Nanobody variants against a twin-arginine translocation signal protein

The target is a twin-arginine translocation signal domain-containing protein from Acetobacteraceae.

Target sequence: MKSLSRRGFLRTTALGLTAAGLAACTKTTANGVTTYTLNVAEVTADGNAALNIVKTILAFTGVPSTVVAVADTGITGIQAALSAWNTFSQGKASITFDKNSVPAEFTSVITAIQNTATTVGNVVQSEAGTLSTGLIAKIQAVSADVASVAAVLNSAIGTVADSVALNSRGETPVQWRCERVNVLLARHGLRPIAAR

Starting nanobody, numbered sequentially: EVQLVESGGGLVQAGGSLRLSCAASGFKVGYVPVGWYRQAPGKQRVVVASIDQFGSIDYSNSVKGRFTISRDNAKNTVYLQMNSLKPEDTAVYYCAKLGWDVDTEDEDIVDRWGQGTQVTVSS

Predicted starting complex, target first:
């Protein structure tokens, strides 16, 4: 059924990131103190990407109620953390901090995403004897990719000094980081998040 | 338990309008794709419109510009507003919770059907 195929739609919508998003994921070093500048919209977009990847579990057929329950709990937790982040960051395009003053609202987004990934992975493993191998593998891939979004977000506070130098593919560190999340979305047949 | 209950069907004259409702329970309409299908007498059931968990909407070519799918997450209900109805729109209309069969990789399979509501458009 060509006109309503989600498969064809999802495969054709991957897009690159804009220069405005690039400026938001930068860091500087002055007097031995590394200062990070974090784009508010990027944190929201990455949090929503994690949320959308978790939601794919709810559309799989045959998912047991235990897995559905922990996915729902994780979705609620990520939504609450994003709400707190949005309130904290209201009216700002970027937030500057050093690693000793990381905003708690930012770390709460990362933690909610990490906890969701871990809990989903643990519960699906405990159900492994009752589920098809394909379903287990797909849910485990969701868990791993949700954890990868958290790792991308965390790299803004734990990444060793970076430069404006391009990588071997001609990408800045900010561009590579922002595009990584869209690769993760595409692996689950999802559209890129709005900043594309 | 997953249930979908359609309402709002009936008899209407050509050029008229109807609004179908699909009240869902056992799942959240904002978290999974939901579709409207129809089955004309003696024909196969075909898709009319769908809305996915991200708000992306698709219509069949036969209804574009005349039908509008929408949802109300607070009421857990999906709607199909049908305008400029034609006799060829006469069918049983079904609401469906859609899913993805991971093992076959089939997308937009129907996980659960509603019971359907009759729409009859007279000339």
């Amino acid at each position: 059924m060509k006109s309503l195929s989600r498969r064809g739609f999802l495969r054709t919508t991957a897009l690159g990131l804009t220069a405005a998003g690039l400026a938001a994921c930068t860091k500087t070093t002055a007097n031995g103190v590394t200062t990070y500048t974090l784009n508010v919209a990027e944190v929201t977009a990455d949090g929503n990407a994690a949320l959308n990847i978790v939601k794919t579990i709810l559309a799989f057929t045959g998912v047991p109620s235990t897995v559905v329950a922990v996915a729902d709990t994780g979705i609620t937790g990520i939504q609450a953390a994003l709400s707190a982040w949005n309130t904290f960051s209201q009216g700002k395009a970027s937030i500057t901090f050093d690693k000793n003053s990381v905003p708690a609202e930012f770390t709460s987004v990362i933690t909610a995403i990490q906890n969701t990934a871990t809990t989903v992975g643990n519960v699906v493993q405990s159900e492994a004897g009752t589920l098809s191998t394909g379903l287990i593998a797909k849910i485990q891939a969701v868990s791993a990719d949700v954890a990868s979004v958290a790792a991308v977000l965390n790299s803004a506070i734990g990444t060793v000094a970076d430069s404006v130098a391009l990588n071997s593919r001609g990408e800045t560190p900010v561009q590579w980081r922002c595009e990584r999340v869209n690769v993760l979305l595409a692996r689950h047949g999802l559209r890129p998040i709005a900043a594309r | 338990e997953v249930q979908l209950v359609e309402s709002g069907g009936g008899l209407v004259q050509a050029g008229g309008s109807l609004r179908l409702s699909c009240a869902a329970s056992g799942f959240k309409v904002g978290y999974v794709p939901v579709g409207w299908y129809r089955q004309a007498p003696g024909k196969q059931r075909v898709v009319v419109a769908s809305i996915d968990q991200f708000g992306s909407i698709d219509y069949s070519n036969s209804v574009k510009g005349r039908f509008t799918i929408s949802r109300d997450n607070a009421k857990n209900t999906v709607y199909l507003q049908m305008n400029s109805l034609k006799p060829e729109d006469t069918a049983v209309y079904y609401c469906a919770k859609l899913g993805w069969d991971v093992d076959t990789e089939d997308e937009d399979i129907v996980d659960r059907w509603g019971q359907g509501t009759q729409v009859t458009v007279s000339s």

All structures and binding outcomes here are computer predictions, not measurements.

The first variant is Y31F/Q53R/S56T. Binder Y31, in CDR1, rests on the target's helical K55, L58 and I75, while Q53 and S56 in CDR2 graze target R6 and F9, respectively. Predicted affinity turns out far lower, and no reliable complex emerges. Losing the tyrosine hydroxyl may matter, but so may the added positive charge.

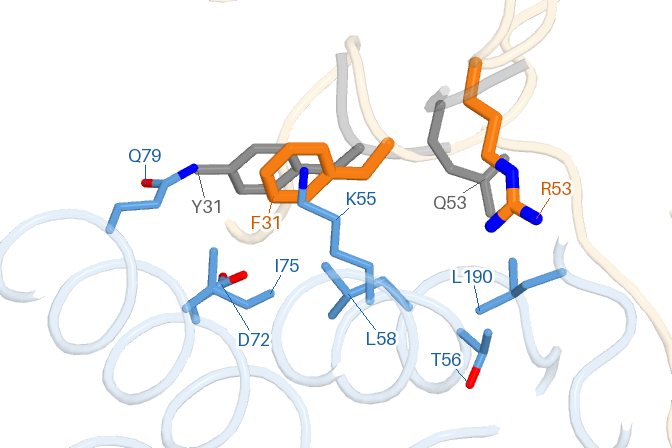
Y31F and Q53R near target K55, L58, I75 and L190, with old side chains gray, new ones orange and target residues blue. Each close-up shows one of several predicted models, with close polar atoms joined by dashes; some don't hold up in repeat predictions, and the text doesn't count them.

D52S/W100Y alters two loops. Binder D52 lies against target R6, while W100 in CDR3 touches target F60 and K138 and makes backbone-to-backbone hydrogen bonds with A59 and T61. The modelled interface is better than the starting one, so this becomes the baseline. The nanobody shifts, S52 has no lasting contact, and Y100 keeps F60 and the backbone bonds but leaves K138. The smaller ring may suit this target loop, though either substitution could be responsible.

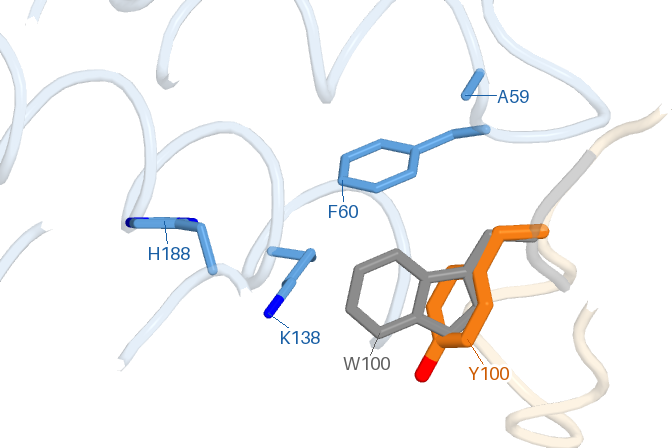
W100Y beside target A59, F60 and K138.

Y100S/V102F replaces that tyrosine along with binder V102, which nestles against target F60, L135 and K138. Computed binding is much weaker, with no convincing placement on the target. Serine probably leaves F60 uncovered, and phenylalanine may be too large for the valine's space.

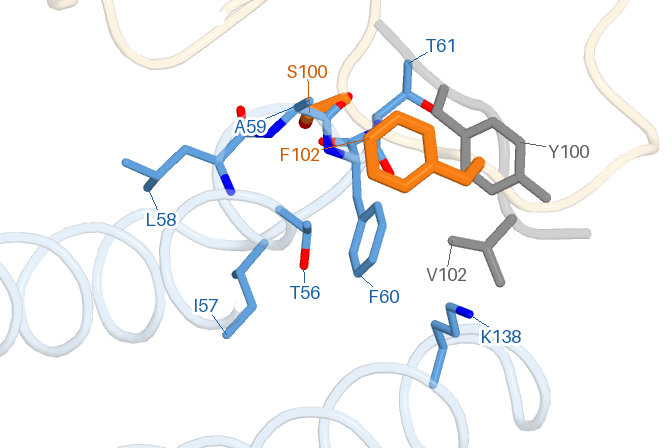
Y100S and V102F overlaid on the baseline pose, near target F60, T61 and K138.

Y31T/G99D changes the ring lying on target K55, L58 and I75 and a CDR3 glycine that skims target A59 and T61. Predicted affinity goes down sharply, and the binding geometry is uncertain. Threonine lacks the ring's reach, while aspartate may crowd the neighboring backbone bonds with a charged group.

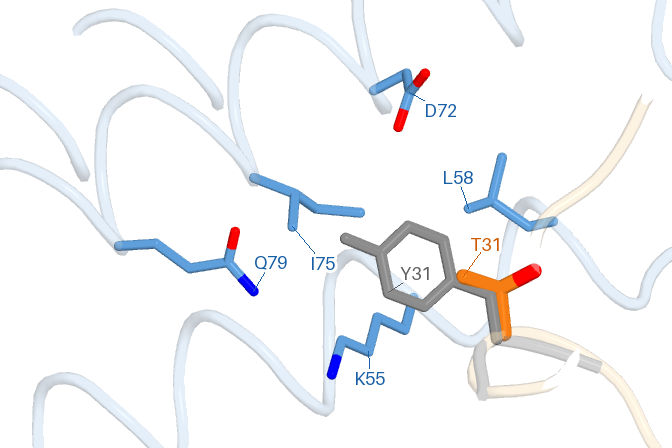
Y31T on the baseline pose, with target K55, L58 and I75.

In Q53I/G99M/Y100H, all three original residues meet target A59: Q53 and G99 lightly, Y100 through its backbone. Affinity is predicted to be far lower, without a dependable structure. Methionine may not fit where glycine sat, and the smaller, more polar histidine may cover target F60 poorly.

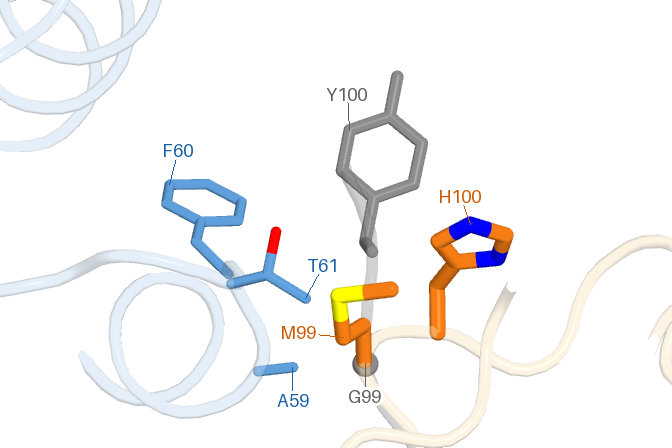
G99M and Y100H superimposed on the baseline pose at target A59, F60 and T61.

Y31W/S56Q/I109N enlarges the ring on target K55, L58 and I75. It also replaces S56, which in this baseline hydrogen-bonds to target R191, and CDR3's I109, which brushes target T61. The modelled interface is much worse than the baseline's. With no trustworthy arrangement to inspect, the effects of a bigger ring, a longer polar side chain and a lost hydrophobic one cannot be separated.

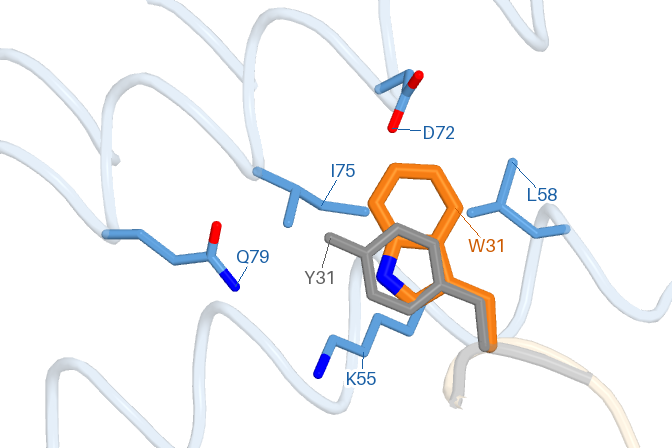
Y31W placed on the baseline pose, among target K55, L58, D72 and I75.

V32Y/Y100M/V102W swaps CDR1's V32, which touches target L58, and both CDR3 residues resting on target F60. Binding is computed to be far weaker, with no clear docking position. Large aromatics may overfill both valine sites, and methionine offers F60 no flat ring.

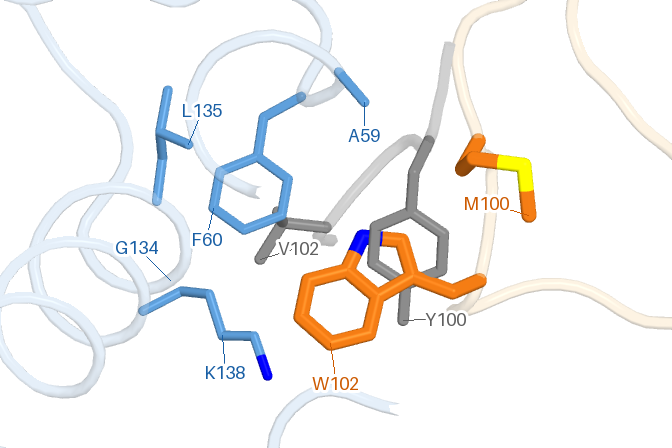
Y100M and V102W overlaid on the baseline pose, near target F60, L135 and K138.

V102F/I109L replaces the valine against target F60, L135 and K138 and the isoleucine at the edge of target T61. Predicted affinity falls steeply, and the complex is unresolved. Since I109L is a mild change at a light contact, bulk at position 102 is the likelier cause.

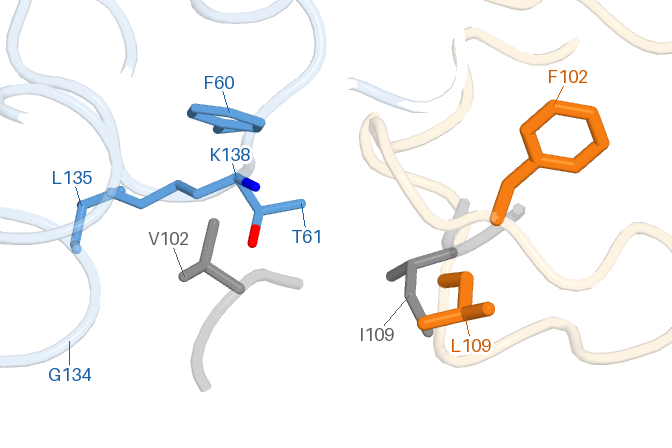
V102F and I109L on the baseline pose, with target F60, T61 and L135.

Q53Y/D103N changes a glutamine grazing target A59 and a CDR3 aspartate hydrogen-bonded to target S132. Expected affinity turns out much lower, and the new contacts cannot be assigned. Neutral asparagine may accept that bond less strongly, or tyrosine may crowd the surface near A59.

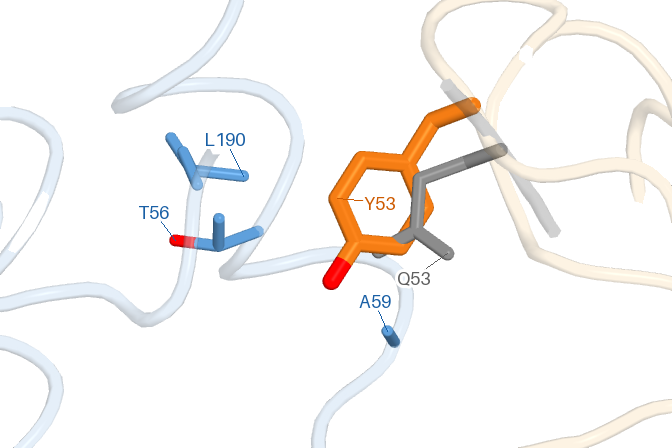
Q53Y near target T56, A59 and L190.

E107L/R112Y removes two CDR3 charges, neither in steady contact with the target. The predicted interface is worse than the baseline's. The new residues stay clear of the target too, so contacts do not explain the decline.

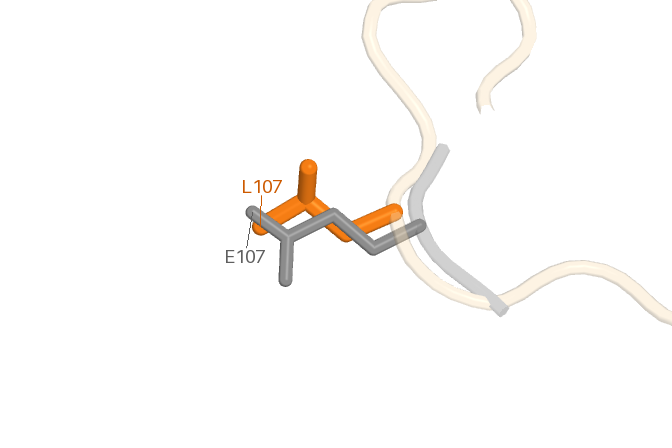
E107L, with no target residue close enough to show.

Y31W/V102P/R112Y combines changes to the ring on target K55, L58 and I75, the valine beside target F60, and the noncontacting arginine. Computed binding is weaker. Yet W31 keeps the tyrosine's partners and adds target D72, P102 keeps the valine's, and binder D103 gains a hydrogen bond to the backbone of target G134. These contacts do not account for the loss. Proline may strain CDR3, or R112Y, shared with the previous variant, may carry a cost.

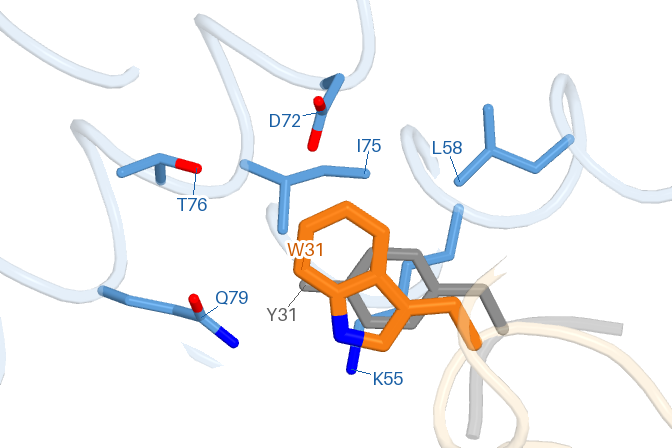
Y31W among target K55, L58, D72 and I75.

Y31W/V32A pairs the same ring enlargement with a smaller neighbor, at two positions that both touch target L58. Predicted affinity goes up, and both substitutions enter the baseline. W31 now lies on target L58, V68 and D72, and A32 meets target A59. Because tryptophan also appears in two poorer variants, alanine may be making room for it or helping in its own right.

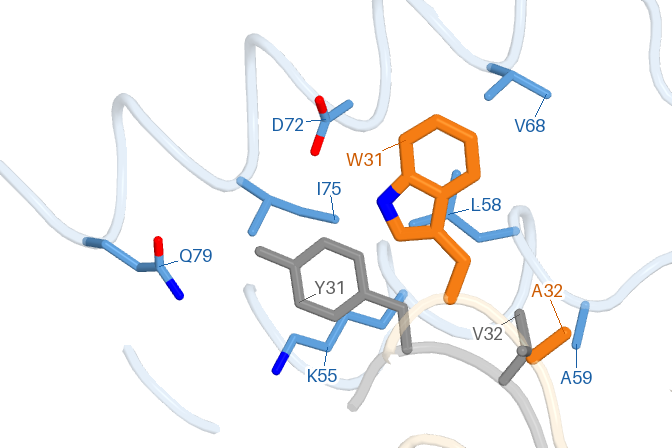
Y31W and V32A with target L58, A59, V68 and D72.

W31K/D103L replaces that tryptophan on target L58, V68 and D72, plus the aspartate bonded to target S132. Modelled affinity turns out far lower, with no credible bound structure. Leucine's side chain cannot hydrogen-bond, and lysine probably cannot replace a broad ring, even with an acidic residue nearby.

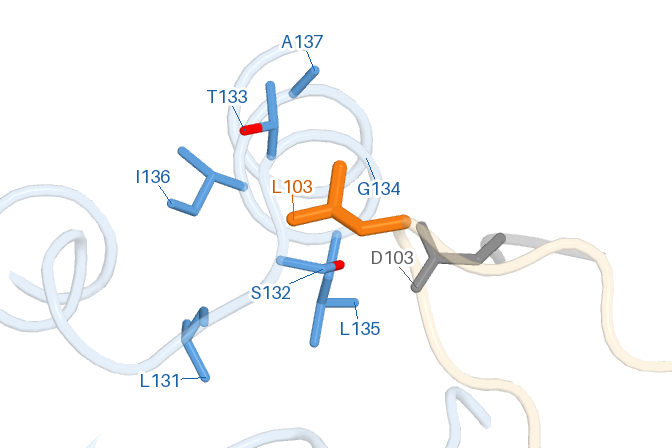
D103L superimposed on the baseline pose, beside target S132, G134 and L135.

F54S/Y100A removes two rings: CDR2's F54, against target N52, K55 and L190, and Y100, against target F60. The computed interface is far poorer than the baseline's, and the nanobody's placement is unclear. Such short side chains probably give up too much nonpolar contact.

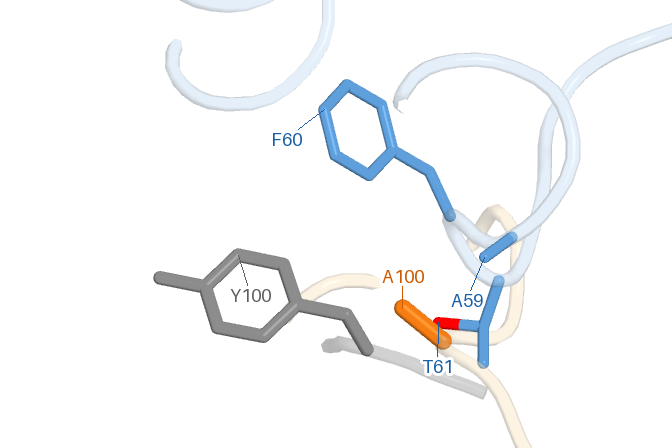
Y100A on the baseline pose at target A59, F60 and T61.

A32L/G99L enlarges two small residues, the alanine resting on target A59 and the glycine skimming A59 and T61. Computed binding is much weaker, with no settled orientation. Two leucines aimed at the same spot plausibly hold the loops away from the target.

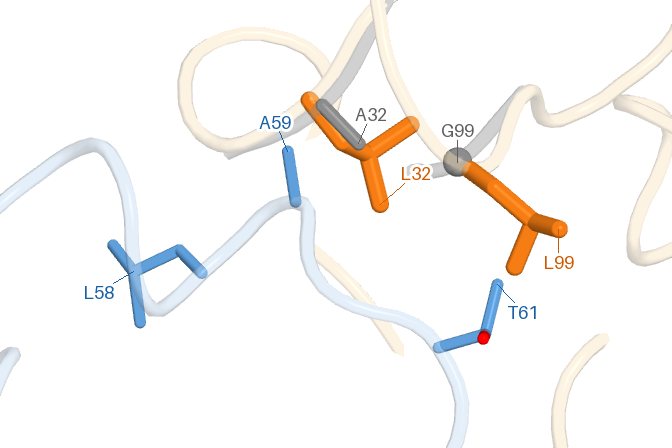
A32L and G99L overlaid on the baseline pose, near target L58, A59 and T61.

W31I/Q53Y/Y100V exchanges the rings on target L58 and F60 for branched side chains and replaces the glutamine brushing target A59. Predicted affinity drops a long way, leaving no reliable contacts to examine. Hydrophobicity alone may be insufficient at binder positions 31 and 100, although Q53Y could also contribute.

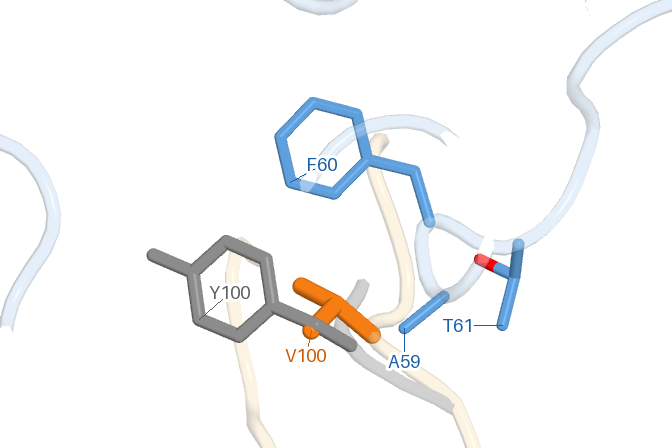
Y100V placed on the baseline pose, beside target A59, F60 and T61.

K28Y/W31N changes CDR1's K28, which forms a salt bridge with target D72, and the tryptophan on target L58, V68 and D72. Affinity is expected to be far lower, and the complex is poorly defined. Losing both the charge pair and the broad ring at 31 probably loosens CDR1's hold on these helices.

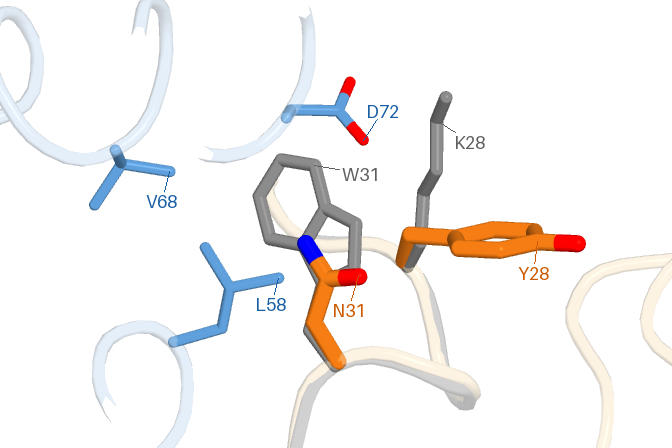
K28Y and W31N on the baseline pose, with target L58, V68 and D72.

K28T/W31Y/L98I changes the same two partners of target D72, along with a CDR3 leucine that has no steady target contact. The predicted interface is better than the baseline's, and all three substitutions are kept. The nanobody shifts, and T28 hydrogen-bonds to target D72 through both backbone and side chain. Y31 lies across target K55, L58, D72, I75 and Q79 and hydrogen-bonds to T76 and Q79, while I98 only grazes target A59.

Elsewhere, binder A32 moves from target A59 to L58, binder P33 settles on A59, and binder K97 bonds to the backbone of L58. Binder F54 loses target K55. The new hydrogen bonds plausibly outweigh the lost salt bridge, though no single substitution can take the credit.

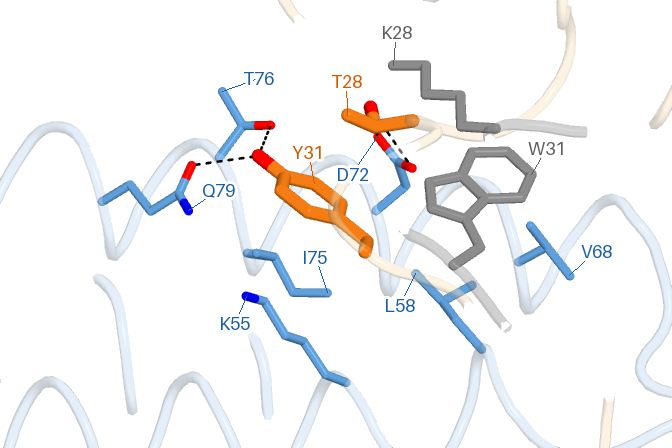
K28T and W31Y among target K55, L58, D72, T76 and Q79.

This last variant is the best overall, differing from the start by K28T/V32A/D52S/L98I/W100Y. It is predicted to bind far better than the starting nanobody, with moderate confidence in the modelled interface.

Final sequence: EVQLVESGGGLVQAGGSLRLSCAASGFTVGYAPVGWYRQAPGKQRVVVASISQFGSIDYSNSVKGRFTISRDNAKNTVYLQMNSLKPEDTAVYYCAKIGYDVDTEDEDIVDRWGQGTQVTVSS

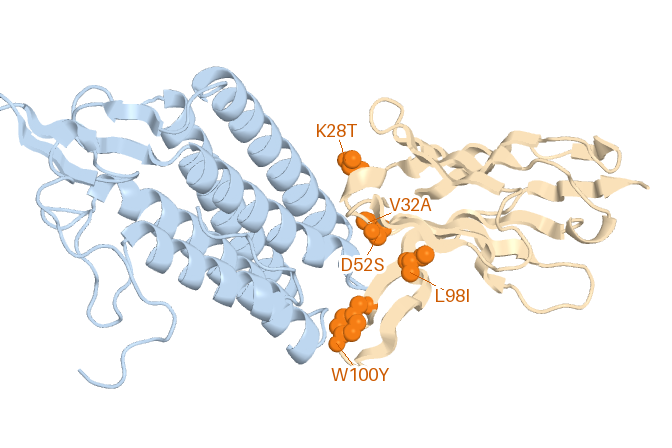
The final complex, with the target pale blue, the binder pale orange and side chains that differ from the start as orange spheres.

Against this target, the predictions favor large aromatics at binder positions 31 and 100. Tyrosine at 31 offers a ring to target L58 and I75 and hydrogen bonds to T76 and Q79, while tryptophan's showing there depends on the accompanying substitutions. Tyrosine at 100 covers target F60 as its backbone pairs with A59 and T61. Around these anchors, the favored binder has a compact valine at 102 against target F60, L135 and K138, and phenylalanine at 54 against target N52 and L190. It also supplies polar partners, T28 for target D72 and D103 for target S132, and stays small at 32 and 99.

The predictions disfavor small or nonaromatic residues at binder positions 31 and 100, bulk at 32, 99 or 102, and replacement of Q53 or D103. Every variant changes several residues at once, so each of these preferences is inferred from combinations.